# Shaping a nanobody against TusB

An aspartate on a helix of TusB, a sulfur transfer complex subunit from Pasteurellaceae, sits amid a nanobody's aromatic side chains and pairs with one of its arginines. The structures and binding changes described here all come from computation, not experiment.

Target sequence: MLYTFSQAVYDKNELNRYFQYMNEDDAVVLWQDGVLLAIKETDLLAESKAPIYVLDTDVQARGLVDLINDNWLISSDDLTELTNEVTPQFAL

Starting nanobody: QVQLVESGGGLVQAGGSLRLSCAASGFTESFILMYWYRQAPGKEREWVAAISIHGSSTEYADSVKGRFTISRDNAKNTVYLQMNSLKPEDTAVYYCYVLSRSNYWGQGTQVTVSA

The predicted pose of the binder on its target:
Amino acid sequence: MLYTFSQAVYDKNELNRYFQYMNEDDAVVLWQDGVLLAIKETDLLAESKAPIYVLDTDVQARGLVDLINDNWLISSDDLTELTNEVTPQFAL
Amino acid sequence: QVQLVESGGGLVQAGGSLRLSCAASGFTESFILMYWYRQAPGKEREWVAAISIHGSSTEYADSVKGRFTISRDNAKNTVYLQMNSLKPEDTAVYYCYVLSRSNYWGQGTQVTVSA
């Protein structure tokens, strides 16, 4: 399942439950305001069983490049491929 | 070996100030992303502040913005958290955190703010 997070703030208990149920076959995308989770929830993301992907254009648009782990950044082309490979999508 | 050593915690009255330090050693990277987290009794650990590798960019949790200041001295591989106008709700164990190829946590330093 592809989990896509578009908001800067989520209920912490719900967020913890999503990451608890994920596995290595799932994937996480942070985009739009969701890129802020890569700063605010760095510890949760680092412990994720599913790979973490952060859309580089949304990071750049918000001036956050220097504050986010470079290893998580993906391009728009990478995101398009990811949405084709990891199904279904759960938009949050 | 990678080590993060926090210091500067203690007991302080509300309205007081403390300065926390985190000394980092054993990293192969020249500069590293560093964060402050805290965990209050009975609560989940929460992010407090982040600083860029050169110190040019900072971000803060809303609950501490305007009261806390993160800074770094890269010659000493040390990050600081200046905590002013402390409130009882700031009582927590404060952790230094580095995300590189792995997760690295300091041991934590206790901050207790009495009314």

Numbering is sequential along each chain, not by an antibody scheme. The aspartate is the target's D43, held by the binder's Y37, R45, Y97 and W105. Nearby, the binder's CDR1 and CDR2 loops gather around the target's L67. Every mutation is in the binder, and each mutant is built on and compared with the parent, the best design so far.

## Around the target's L67 and D43

We begin with L33M, Y35N and Y97G. In CDR1, L33 rests on the target's L67, while Y35 touches T42 and hydrogen-bonds to the L67 backbone. Y97, in CDR3, lies against the target's T42 and D43. Predicted binding verdict: much worsened. The model cannot place this mutant reliably, perhaps because removing two rings hollows out the interface.

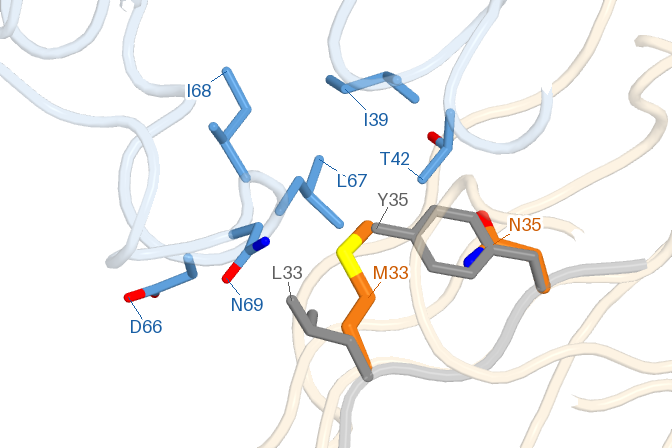
L33M and Y35N on the parent's pose near the target's T42 and L67, with old side chains gray, new ones orange and target residues blue. Dashes in these pictures mark polar contacts in a single prediction; the text counts only contacts that most of the models share.

Next, S57R changes a CDR2 serine touching the target's L67, and Y97N replaces the ring over T42 and D43. This variant is predicted to bind far less avidly than the parent. No dependable pose emerges. Arginine may be too long beside the leucine, or asparagine too small to replace tyrosine.

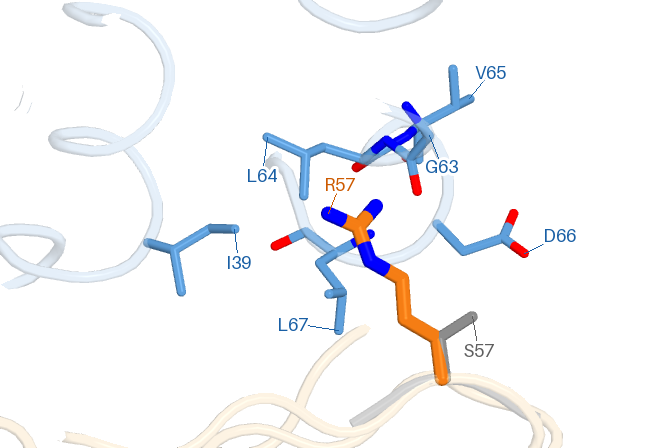
S57R on the parent's pose, near the target's D66 and L67.

L33Y and Y97D revisit the contacts with the target's L67 and D43, joined by A50N at a CDR2 alanine that grazes I39 and L67. Here's the takeaway: predicted binding deteriorates sharply. The docking is uncertain, though an aspartate could plausibly be repelled by the target's D43.

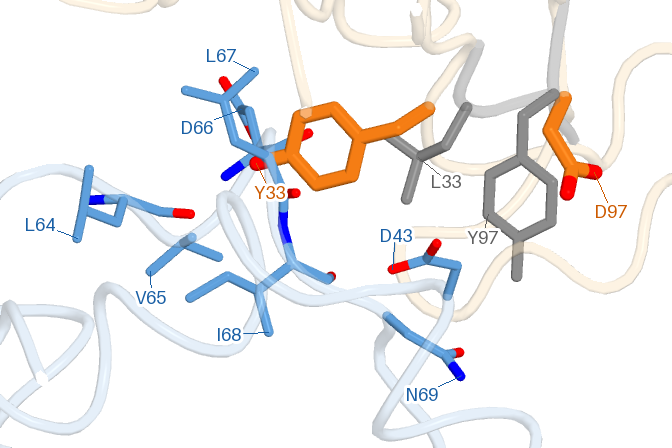
L33Y and Y97D on the parent's pose, near the target's D43 and L67.

S56P and S57H alter CDR2 neighbors, the first brushing the target's D66 and the second touching L67. Once both are in the sequence, expected affinity is much lower. With no trustworthy pose, we can only suspect that histidine crowds the leucine.

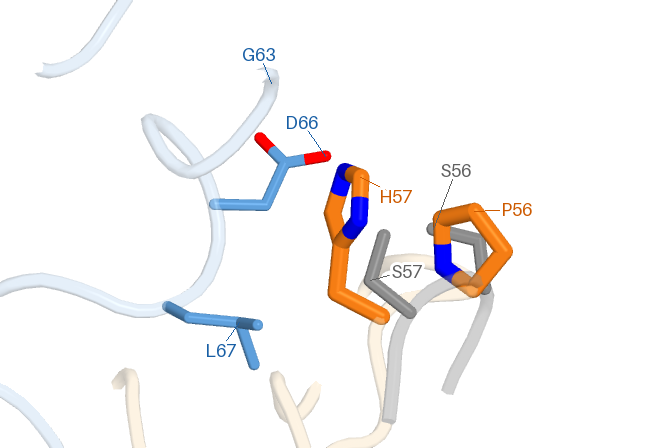
S56P and S57H on the parent's pose, near the target's G63, D66 and L67.

Y35F removes the hydroxyl from the tyrosine spanning the target's T42 and L67. With it come S52Y, at a CDR2 serine against the target's D66, and Y97N, over D43. The computed verdict on binding: greatly worsened. The complex is poorly defined, and a lost hydrogen bond, added bulk or a missing ring could each be responsible.

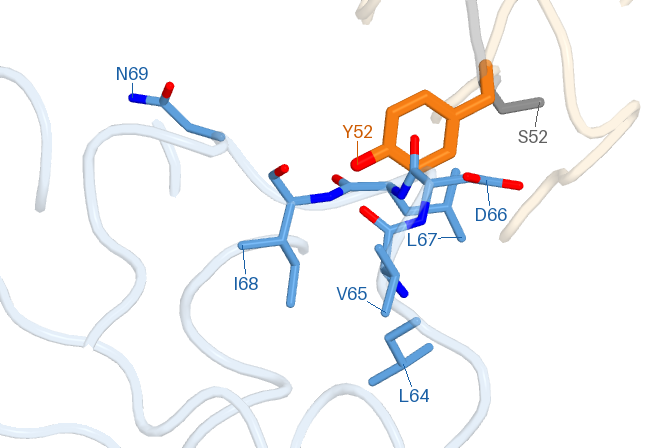
S52Y on the parent's pose, near the target's D66 and L67.

Y35H and Y97I replace both tyrosines that meet the target's T42, while I51L changes a CDR2 residue at the fringe of L67. The mutant is expected to bind much more weakly than the parent. It finds no convincing placement, possibly because the shorter side chains cannot reach as tyrosine does.

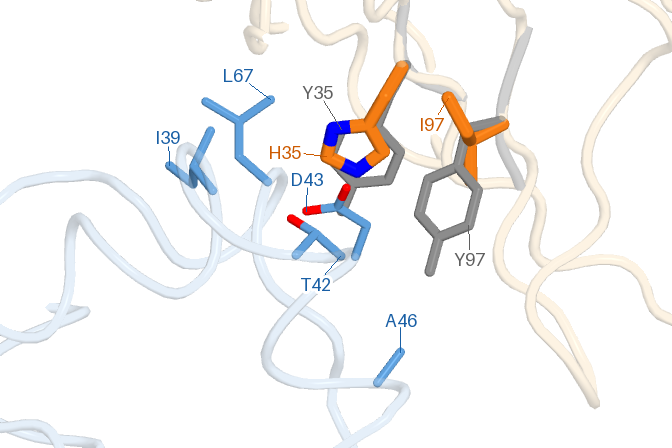
Y35H and Y97I on the parent's pose, near the target's T42, D43 and L67.

## The CDR2 and CDR3 flanks

S57T, beside the target's L67, is combined with Y97W, over T42 and D43, and N103S, at a CDR3 asparagine hydrogen-bonded to the target's E47. The takeaway is a steep fall in predicted binding. New contacts cannot be assigned with confidence. Tryptophan may not fit, and serine may fall short of the glutamate.

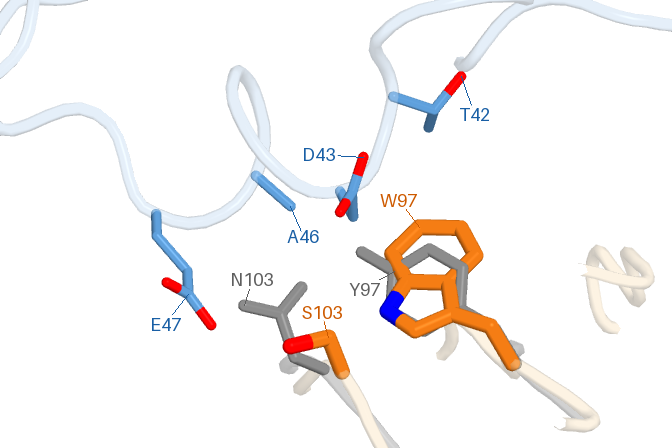
Y97W and N103S near the target's T42, D43 and E47.

L33I, T58Y and E59G all border the target's L67, which L33 and E59 press against and T58 only skims. With these in place, modelled affinity is far lower. The pose is unresolved, but glycine would plausibly remove part of the leucine's cover.

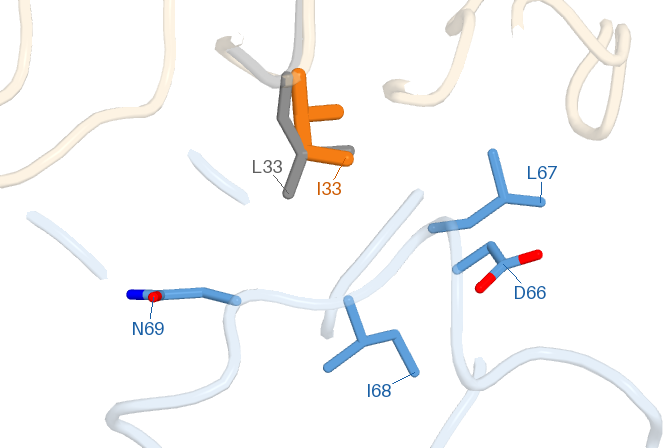
L33I on the parent's pose, near the target's L67 and I68.

A50S adds a hydroxyl close to the target's I39 and L67, and S100E changes a CDR3 serine with no lasting target contact. Predicted binding verdict: much worsened. No reliable complex forms in the model. Polarity may be unwelcome by those hydrophobic residues, or extra negative charge near this acidic site.

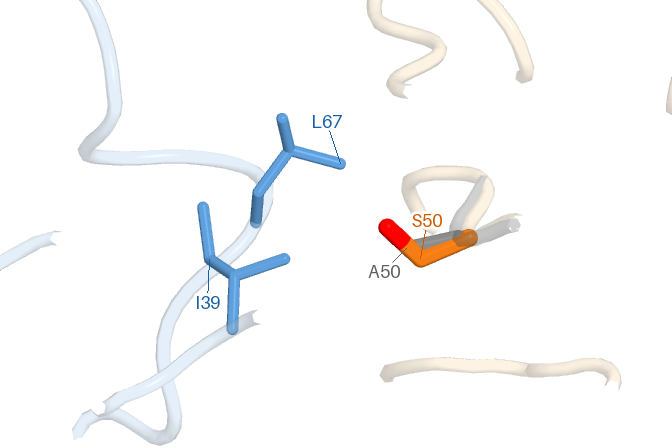
A50S on the parent's pose, near the target's I39 and L67.

A50V and S57H enlarge residues near the target's L67, while Y97S shrinks the one over T42 and D43. This variant is predicted to bind far less tightly than the parent. Its placement is again uncertain, and crowding on one side or a gap on the other could explain the loss.

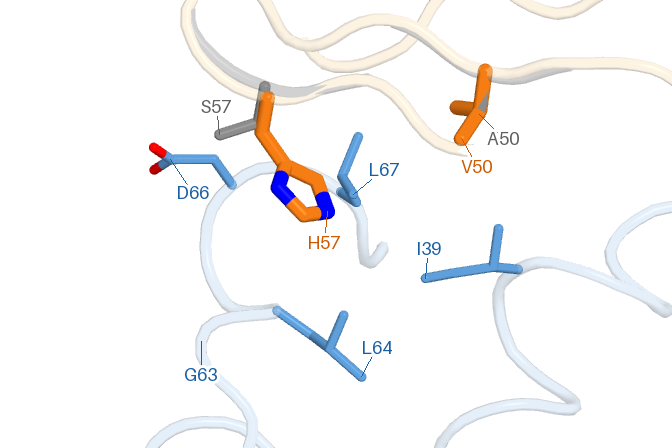
A50V and S57H on the parent's pose, near the target's I39 and L67.

Y35D replaces the tyrosine by the target's T42 and L67, and I51V trims a marginal L67 contact. L99D changes the CDR3 leucine nestled among the target's T42, A46, N69 and W72. Here's the takeaway: computed binding deteriorates badly. There is no credible pose, but burying carboxylates against largely nonpolar surface is usually costly.

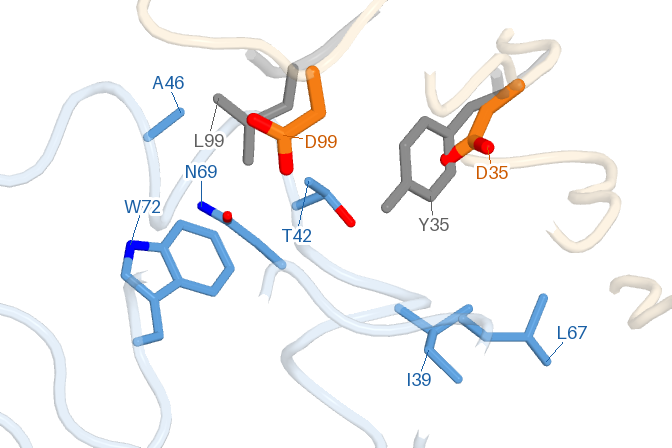
Y35D and L99D on the parent's pose, near the target's T42, L67 and W72.

S57T returns at the contact with the target's L67, now with R101G at a CDR3 position lacking a steady partner. Once these are in the sequence, predicted affinity is higher, and this mutant becomes the parent. T57 still touches the leucine, and G101 stays uninvolved. Threonine's methyl may improve the fit, or glycine may relax the loop, but the contacts do not settle it. The earlier loss with S57T probably came from its companions.

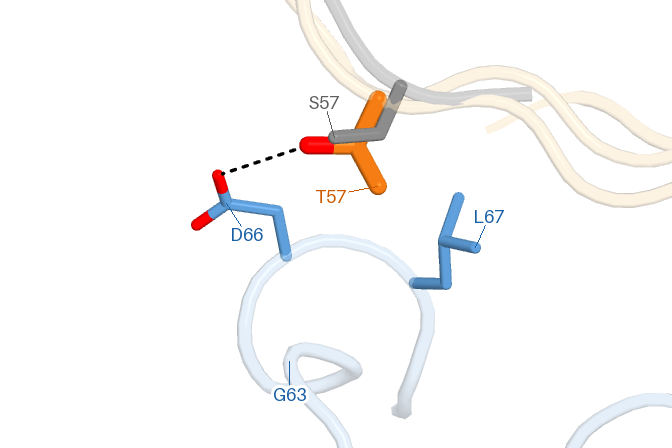
S57T near the target's G63, D66 and L67.

## The target's helix from T42 to E47

Y97H changes the ring over the target's T42 and D43, alongside I51V and the reversion T57S, both near L67. The modelled binding verdict: worsened, so the parent stays. V51 and S57 keep their predecessors' contacts. H97 touches and hydrogen-bonds to the target's T42 but leaves D43. The binder's Y37 trades its bond to the D43 side chain for one to T42, and L99 loses the target's A46 and N69, although N103 picks up A46. A looser hold on the aspartate may contribute, as may the reversion.

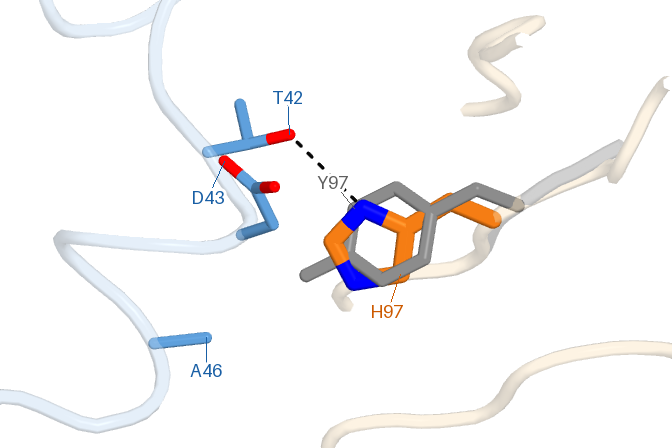
Y97H near the target's T42, D43 and A46.

T28P alters a CDR1 residue with no regular target contact, and N103Q lengthens the amide bonded to the target's E47. The variant is predicted to bind more avidly than the parent and takes its place. Q103 keeps the hydrogen bond and now lies against the target's A46 and E47, probably thanks to its extra methylene. P28 stays clear of the target but could help by stiffening its loop.

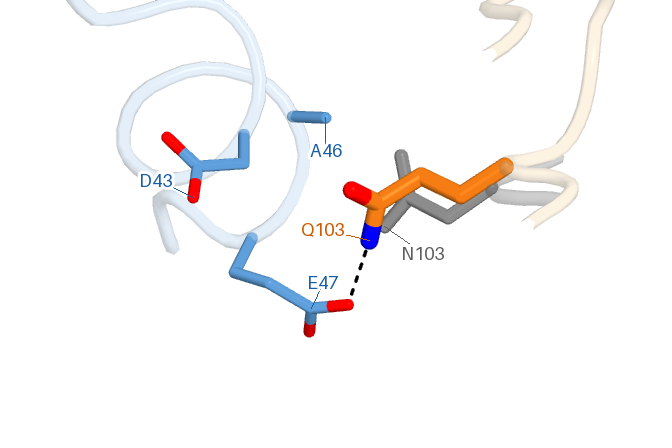
N103Q near the target's D43, A46 and E47.

## The patches at the target's D66 and W72

L33V shortens a leucine that in this parent touches the target's L67 and I68. S52A changes the serine against D66, and G55S a CDR2 glycine without a stable contact. The takeaway is that predicted binding improves, and all three are carried forward. V33 keeps only the target's L67, A52 stays on D66, and S55 adds a hydrogen bond to D66. The binder's E59 gains the target's I39, while Y35 loses its bond to the L67 backbone. The serine's new bond is a plausible, though not isolated, cause.

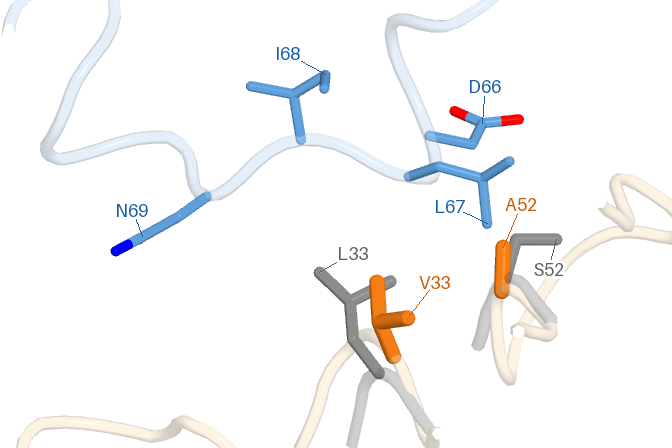
L33V and S52A near the target's D66, L67 and I68.

I32N changes a CDR1 residue that grazes the target's D66, and S56P one now without a steady contact. L99F enlarges the side chain against the target's T42, A46 and W72. With these in the sequence, expected affinity is higher, and the mutant becomes the parent. N32 and P56 remain peripheral, and F99 keeps the same partners, perhaps filling the space beside the target's W72 more fully. Since proline is tolerated here, S57H looks the likelier culprit in their earlier pairing.

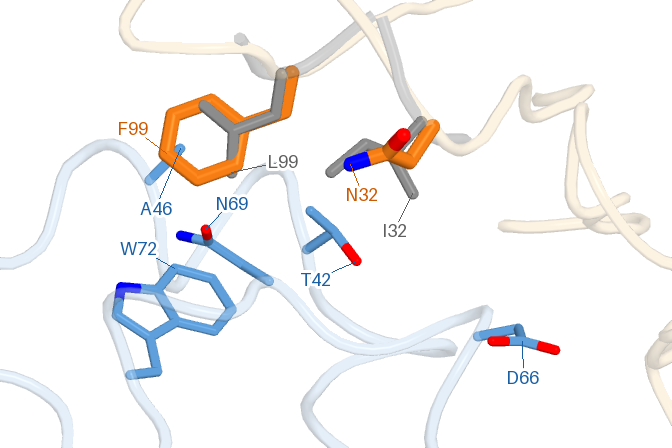
L99F and I32N near the target's A46, D66 and W72.

## The whole interface

That mutant is the best overall, with a confidently modelled interface and far better predicted binding than the start. It carries T28P, I32N, L33V, S52A, G55S, S56P, S57T, L99F, R101G and N103Q.

Final nanobody: QVQLVESGGGLVQAGGSLRLSCAASGFPESFNVMYWYRQAPGKEREWVAAIAIHSPTTEYADSVKGRFTISRDNAKNTVYLQMNSLKPEDTAVYYCYVFSGSQYWGQGTQVTVSA

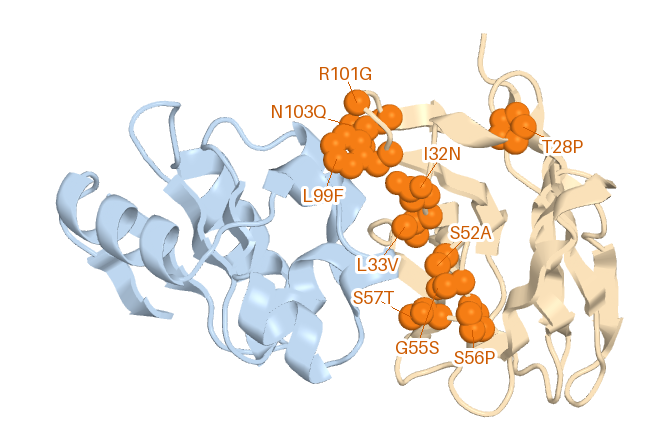
The final complex, with the target pale blue, the binder pale orange and side chains that differ from the start as orange spheres.

The predictions favor keeping the binder's Y35 and Y97 on the target's T42, with Y37, R45, Y97 and W105 around D43. Every mutant replacing Y35 or Y97 fares worse, though always with other mutations present. The framework's W47 on the target's I39 and K40, and E44 bonded to N16, also persist but go untested.

Around this core, the favored designs put compact side chains (V33, A52, T57) against the target's D66 and L67, keep A50 and E59, and offer D66 a hydrogen-bond donor at binder position 55. They place a large hydrophobic residue at 99 beside the target's W72, and a long amide at 103 for E47. The predictions lean against bulk at binder positions 52 and 57, any replacement tried at 50, and new acidic residues at 35, 97, 99 or 100, with each warning inferred from combined mutations.